# Minibinder variants against an RNase H type-1 domain-containing protein

The target is an RNase H type-1 domain-containing protein from Chloroflexota, or possibly one domain of it.

Target sequence: MMTLLLLQVDGTPGTMPRGIAGLGIVVRSATGAVLAWSCERAPAMSNNEAEYQAVIAGLMFVIRHYPGSRVRCLTDSRIVVDQLAGRHAVRAAVLQPLHMRAQELVRQHGRVTFLAIPRELNRLADALAWEALDGRDWLACAVNRHHAM

Starting binder sequence: ERMLKVKFVILEGEPYLAIPMDKDGNKIIGVLAKHLKKHQKIAEEVLKKGEIELSEEEVEEILSEL

Modelled complex:
Amino acid sequence: MMTLLLLQVDGTPGTMPRGIAGLGIVVRSATGAVLAWSCERAPAMSNNEAEYQAVIAGLMFVIRHYPGSRVRCLTDSRIVVDQLAGRHAVRAAVLQPLHMRAQELVRQHGRVTFLAIPRELNRLADALAWEALDGRDWLACAVNRHHAM
Amino acid sequence: ERMLKVKFVILEGEPYLAIPMDKDGNKIIGVLAKHLKKHQKIAEEVLKKGEIELSEEEVEEILSEL
Repeated sequence: MMTLLLLQVDGTPGTMPRGIAGLGIVVRSATGAVLAWSCERAPAMSNNEAEYQAVIAGLMFVIRHYPGSRVRCLTDSRIVVDQLAGRHAVRAAVLQPLHMRAQELVRQHGRVTFLAIPRELNRLADALAWEALDGRDWLACAVNRHHAM
Repeated sequence: ERMLKVKFVILEGEPYLAIPMDKDGNKIIGVLAKHLKKHQKIAEEVLKKGEIELSEEEVEEILSEL
């Protein structure tokens, strides 16, 4: 059975990276309802590495929990989308193994497409990525809290 | 050493169980509470208490419902 899922991902090395990035993953139904989410930490030294790690984590999540689904993977990284779509070469040596891993997961899951979206449309994934970096237990508070302005 | 602290989280007006995959919270999975049809008692307990501790086996059973 084919169920269309929107898989939004974001990765950030934070403001003072120490080789660890926060990753945010949001799985939505075709109508936009949030079905599940995740946040985690992964090794990354740069923004592009963090974005690849987020794609990898998101694909692993849907392989495990939504097998057989059709996935539209959404990220605010145009570079990563263009590289995964085969429109651009991956020349940076550090990104090549990450690109290879993402492509392996695409083949394993099947029916995955990638789309770059504006950062404004990726706010929840971004918030989850920051939560993974900055606060082990504040997720229940910070993601749902109204921030004073 | 296999107890994980599961918390109640409201996200965009919907209740989720925030399930850590380790004791340090390096990976957390959020699951929509109303989709836990086989685990409604656990969802209600987390709502009442704000958090509970579950074994790794109990967490895996919940995640298998996704």

Every structure and binding outcome described here comes from computational prediction rather than measurement.

## 1. Tyr16Phe

Tyr16Phe, in the binder's second strand, greatly improves predicted binding over the starting design. Tyrosine lies against target Val34 and Trp37 and hydrogen-bonds to the Val34 backbone. Phenylalanine gives up that bond but keeps both nonpolar contacts, suggesting that the hydroxyl costs more to bury here than it returns. Binder Leu11 also loses touch with target Leu124. This design becomes the reference, the running best on which further mutations are made.

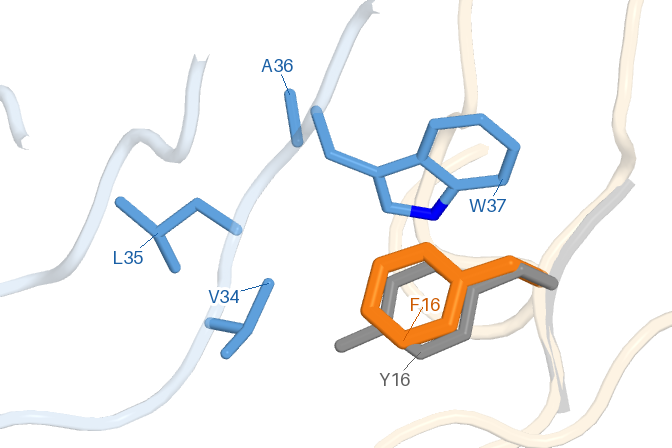
Tyr16Phe beside target Val34 and Trp37, with the old side chain in gray, the new one in orange and target residues in blue. In every panel, a dashed line is a polar contact in that particular model; the description keeps to bonds found in a majority of the models.

## 2. Ile29Arg and Val31Leu

Together, Ile29Arg and Val31Leu in the third strand score far below the reference. Like isoleucine, Arg29 rests on target Phe61, and it adds a hydrogen bond to Ser38 and a salt bridge to Glu40. However, binder Lys27 loses its own bridge to Glu40, so the arginine may simply compete for that charge. Position 31 makes no lasting contact either way, but cannot be cleared of blame.

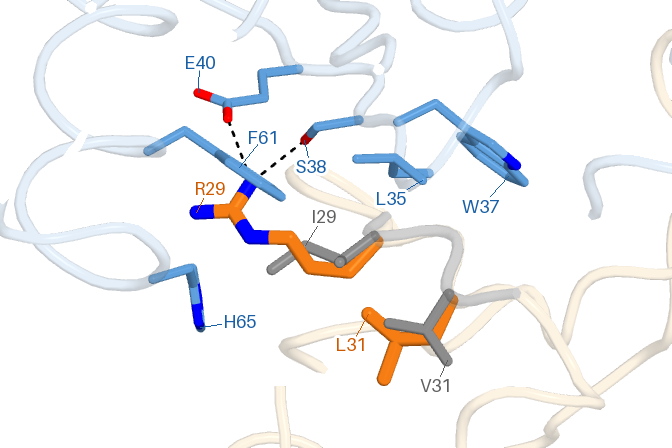
Ile29Arg and Val31Leu with target Ser38, Glu40 and Phe61.

## 3. Gly30Ala

Gly30Ala is predicted to be strongly deleterious. This third-strand residue keeps its backbone hydrogen bond to target Trp37, and the added methyl group now presses on the tryptophan. Nearby contacts rearrange, with binder Ile28 leaving Trp37 for target Trp138. Glycine probably leaves room that the large indole ring needs.

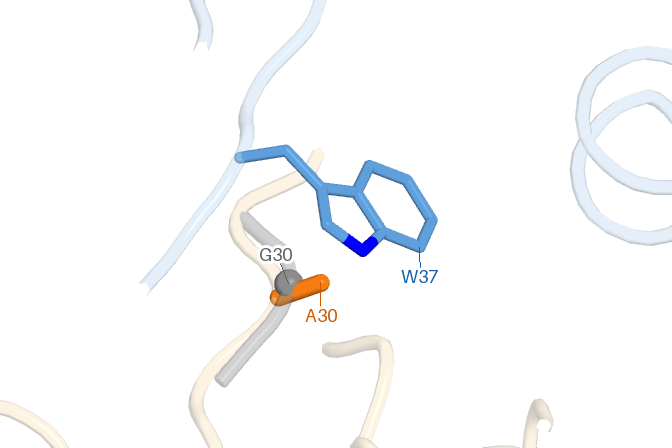
Gly30Ala next to target Trp37.

## 4. Gly13Thr

With Gly13Thr, predicted binding is sharply reduced. Neither residue holds a contact with the target, yet the binder shifts position. Residue 13 lies in the loop between the first two strands, which may need a backbone conformation that is easy for glycine and strained for a β-branched threonine.

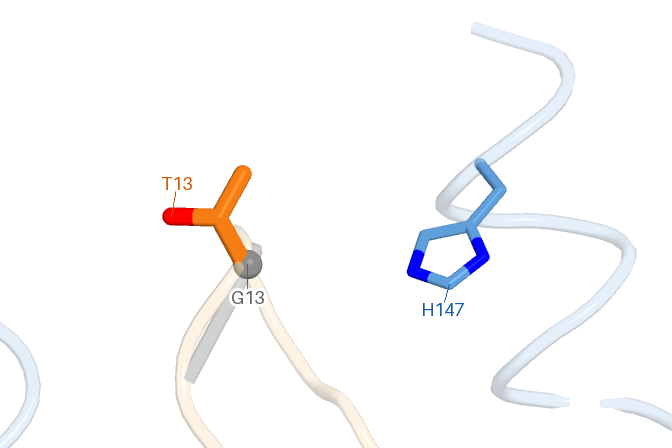
Gly13Thr with target His147.

## 5. Glu12Gln and Ile29Phe

The design carrying Glu12Gln and Ile29Phe falls far below the reference. Loop residue 12 trades its salt bridge with target Arg28 for packing and a hydrogen bond at Val34. Phe29 keeps target Phe61 and reaches His65, while binder Leu66 loses His65 and binder Lys27 loses its bridge to Glu40. The lost charge pairs or the bulkier ring could be responsible.

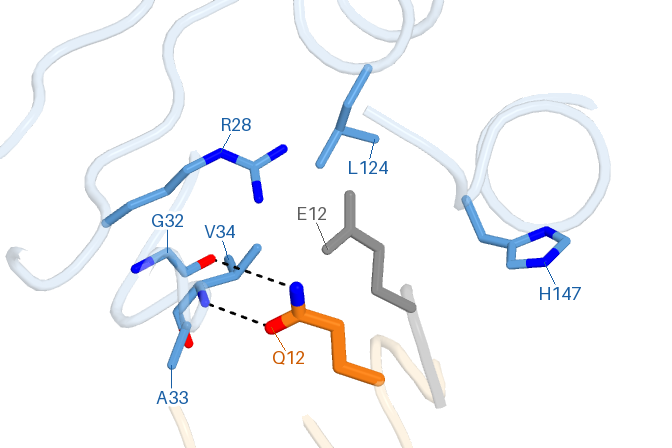
Glu12Gln near target Arg28 and Val34.

## 6. Ile28Gln

Ile28Gln reduces predicted binding. In the third strand, isoleucine fits against target Trp37, Cys39 and Leu139, while its backbone hydrogen-bonds to Ser38 and Cys39. Glutamine retains those bonds and the Cys39 packing but loses Trp37 and Leu139. The strand pairing survives, so the likely cost is a polar amide in a hydrophobic site.

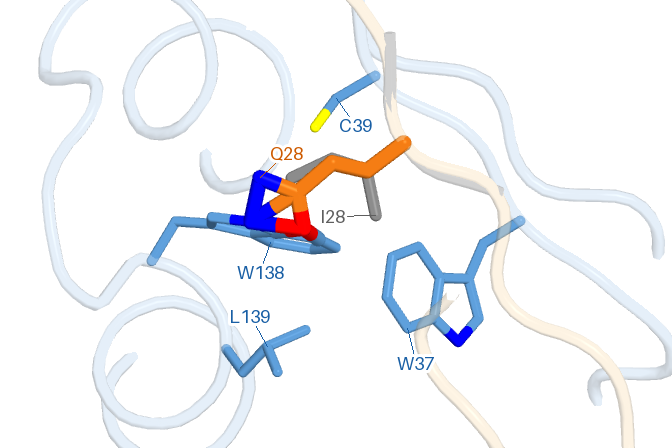
Ile28Gln among target Trp37, Cys39, Trp138 and Leu139.

## 7. Ile28Val

Ile28Val leaves predicted binding essentially unchanged. Valine preserves the backbone bonds and the packing with target Trp37 and Cys39, and meets Trp138 in place of Leu139. Binder Asn26 gains a hydrogen bond to target Arg41. A smaller branched hydrophobic residue appears sufficient but offers no advantage, so the reference keeps Ile28.

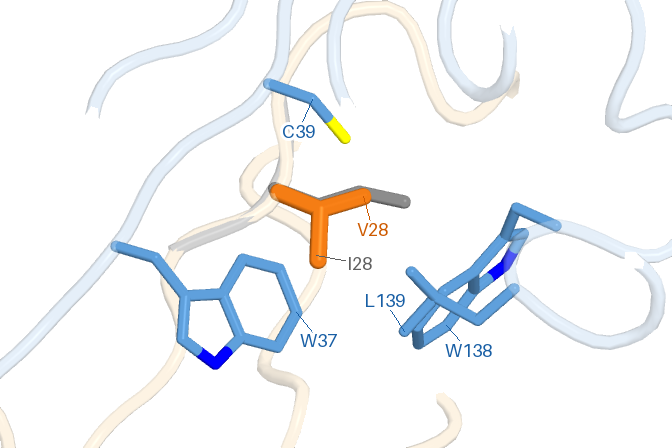
Ile28Val with target Trp37, Cys39, Trp138 and Leu139.

## 8. Leu11Trp

Leu11Trp, in the first strand, scores far below the reference. Where leucine contacts only target Trp37, tryptophan also reaches Leu124, Leu128 and Val143. The wider contact does not pay off, perhaps because such a bulky ring keeps the rest of the interface from seating well.

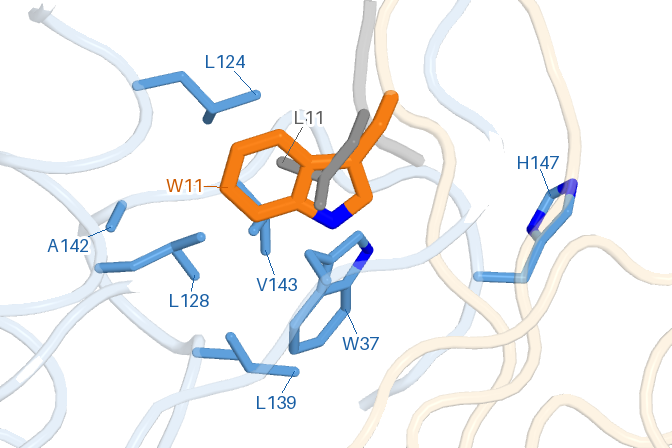
Leu11Trp among target Trp37, Leu124, Leu128 and Val143.

## 9. Glu12Lys

The charge reversal Glu12Lys is predicted to be deleterious. The salt bridge to target Arg28 disappears, and lysine only grazes Val34. Binder Leu11 regains target Leu124, but that does not make up the loss. As a single mutation, this supports the idea that a negative charge facing Arg28 is useful.

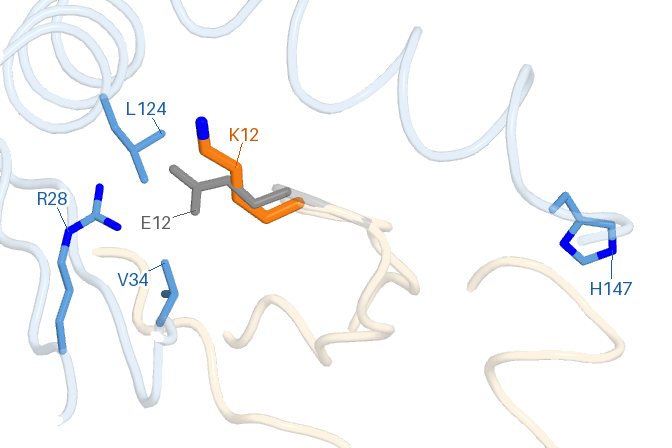
Glu12Lys near target Arg28 and Val34.

## 10. Leu32Phe

Leu32Phe greatly reduces predicted binding. At this third-strand position, leucine brushes target Val34 and Leu35, and phenylalanine only brushes Leu35. So small a change in contacts does not explain so large a drop.

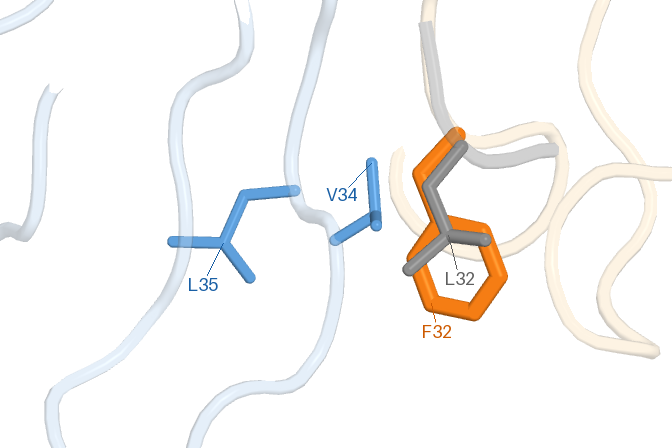
Leu32Phe beside target Val34 and Leu35.

## 11. Leu11Val

Leu11Val is predicted to be beneficial. Valine keeps the contact with target Trp37 and adds Leu124. Tryptophan also reaches Leu124, so that contact alone is unlikely to be the reason. More plausibly, a compact β-branched side chain suits the strand and fits this hydrophobic patch without crowding it. The reference now carries Tyr16Phe and Leu11Val.

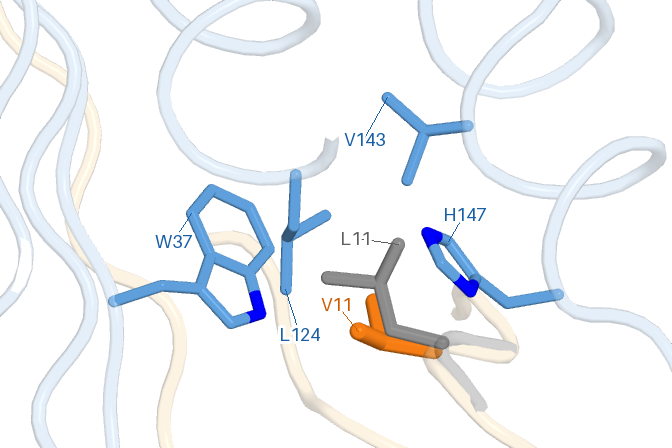
Leu11Val with target Trp37, Leu124 and Val143.

## 12. Ala18Tyr and Leu32Ile

Combining Ala18Tyr with Leu32Ile gives a design that scores below the new reference. In the second strand, alanine touches target Trp37 and Leu139, whereas tyrosine keeps Trp37, drops Leu139 and hydrogen-bonds to Glu131. Ile32 gains packing and a backbone hydrogen bond with target Leu35. Crowding near Trp37 may outweigh these additions, though neither mutation is tested alone.

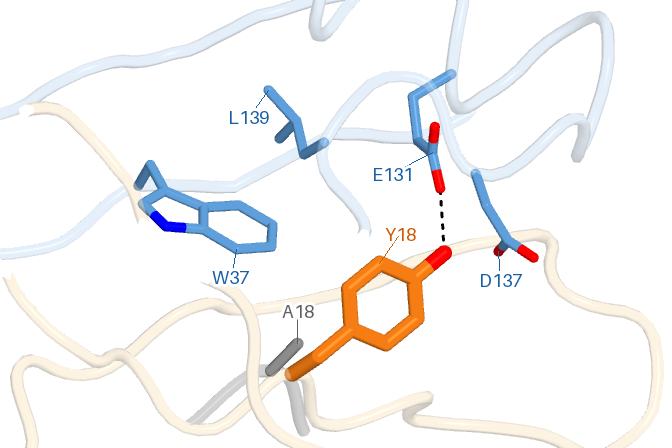
Ala18Tyr near target Trp37, Glu131 and Leu139.

## 13. Phe16Leu and Leu32Met

Phe16Leu with Leu32Met is predicted to be highly deleterious. The binder can no longer be placed reliably on the target, so there are no new contacts to interpret. Losing the aromatic ring that covers target Val34 and Trp37 is a plausible cause, but Leu32Phe shows that position 32 is also sensitive.

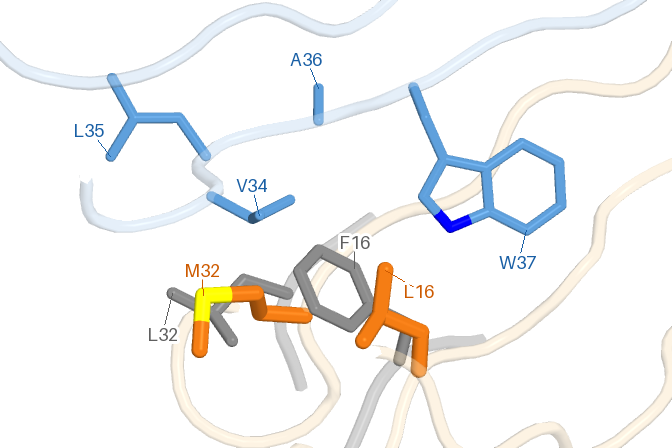
Phe16Leu and Leu32Met with target Val34, Leu35 and Trp37.

## 14. Val9Ala and His35Leu

With Val9Ala and His35Leu, predicted binding is about unchanged. Shortening first-strand residue 9 removes its contact with target Trp37 but keeps Leu139. Binder loop residue 35 only skims target Leu35 in either form, while binder Leu32 gains a backbone hydrogen bond to that same residue. The effects may be small or may cancel, and neither mutation is kept.

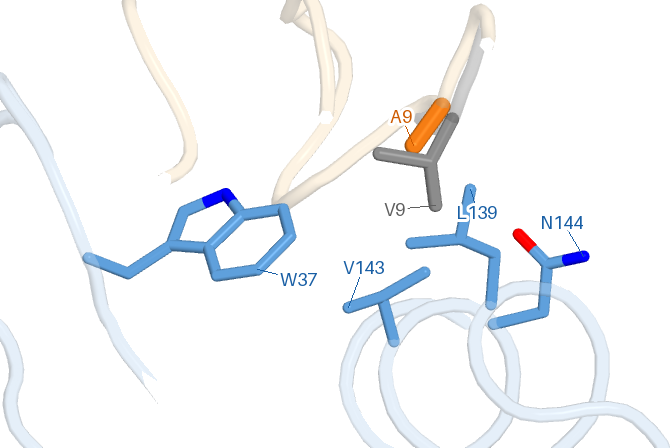
Val9Ala beside target Trp37 and Leu139.

## 15. Glu12Asp and Ile28Met

Glu12Asp and Ile28Met together reduce predicted binding severely. Asp12 hydrogen-bonds to target His147 instead of pairing with Arg28, possibly because it is too short. Met28 keeps the backbone bonds but exchanges packing against target Cys39 for Leu139. Binder Val11 also loses target Trp37 and Leu124, and binder Lys7 loses its salt bridge to Asp137. Either mutation could drive this wider disruption.

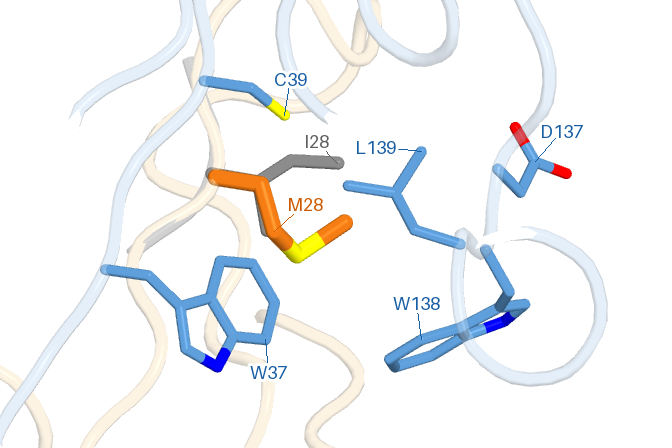
Ile28Met among target Trp37, Cys39, Trp138 and Leu139.

## 16. Gly30Ile

Gly30Ile scores far below the reference. Glycine pairs with the backbone of target Trp37, whereas isoleucine yields no dependable model of the complex. Taken with Gly30Ala, this suggests that there is little room for any side chain here.

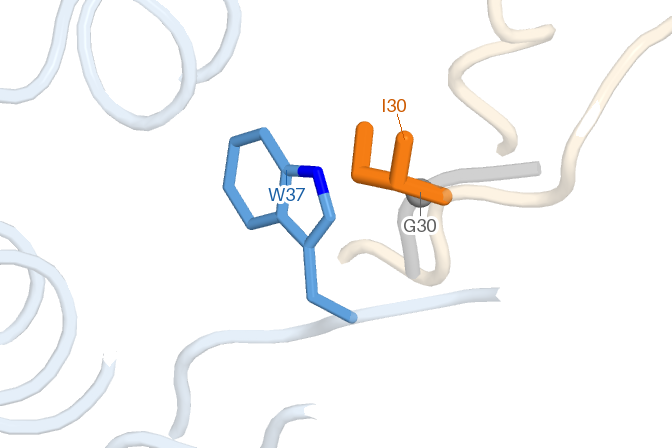
Gly30Ile with target Trp37.

## 17. Ser55Thr

Ser55Thr is predicted to be neutral. The position lies in the fourth strand, away from the target, and neither residue makes a stable contact with it. The reference retains serine.

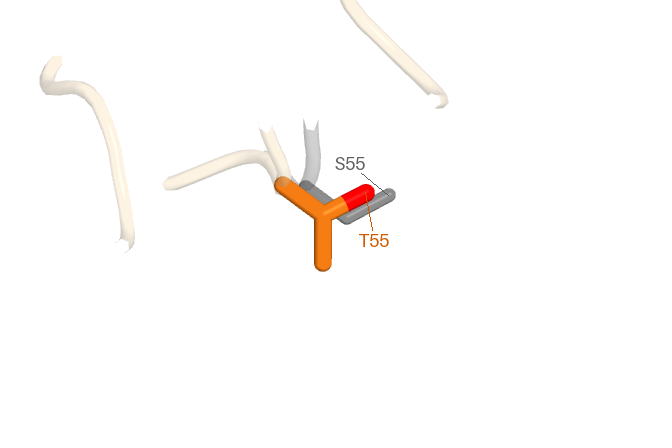
Ser55Thr, with no target residue near enough to draw.

## 18. Phe8Pro and His39Asn

Phe8Pro and His39Asn jointly improve predicted binding. Neither binder position, 8 in the first strand or 39 in a loop, holds a contact with the target before or after, so contacts do not explain the gain. An effect on the binder's own shape is possible, but cannot be assigned to either mutation. Both are kept.

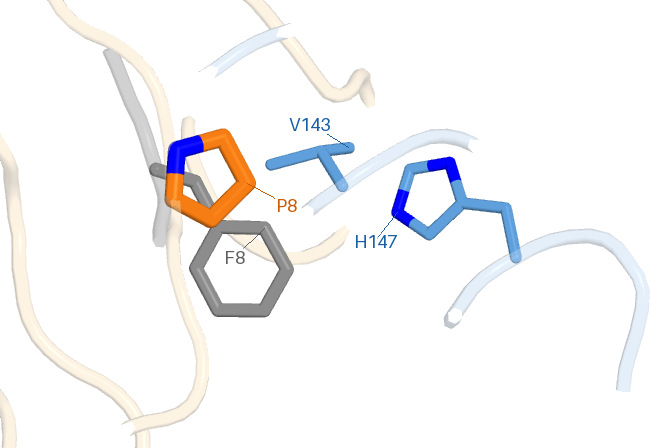
Phe8Pro with target Val143 and His147.

## The best design

Design 18 ranks highest, with predicted binding far above that of the start and a confidently modelled interface. It carries Phe8Pro, Leu11Val, Tyr16Phe and His39Asn.

Final binder sequence: ERMLKVKPVIVEGEPFLAIPMDKDGNKIIGVLAKHLKKNQKIAEEVLKKGEIELSEEEVEEILSEL

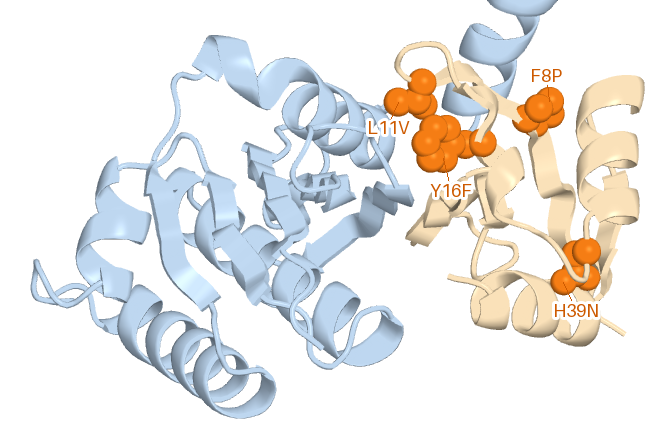
The final complex, with the target in pale blue, the binder in pale orange and side chains that differ from the start as orange spheres.

## What this target wants from a binder

The predictions favor a binder that pairs with the target's strand and surrounds Trp37 with closely fitted nonpolar side chains. The pairing runs through the backbones of binder Asn26, Ile28 and Gly30 to target Arg41, Cys39 and Trp37, respectively.

Around the tryptophan, the preferred binder residues are phenylalanine at 16, a compact valine at 11, isoleucine or valine at 28, and glycine at 30. Val9 and Ala18 complete this cluster, and Ile29 covers target Phe61, although these three are varied only in paired mutations. Among charged contacts, the models favor glutamate at 12 facing target Arg28, and the best design also pairs binder Lys27 with target Glu40.

The predictions argue against a side chain at binder position 30, a large ring at 11 or 32, a polar group at 16 or 28, a positive charge at 12, and threonine in place of the loop glycine at 13. Extra contacts alone are a poor guide, since several designs reach more of the target and still score below the reference.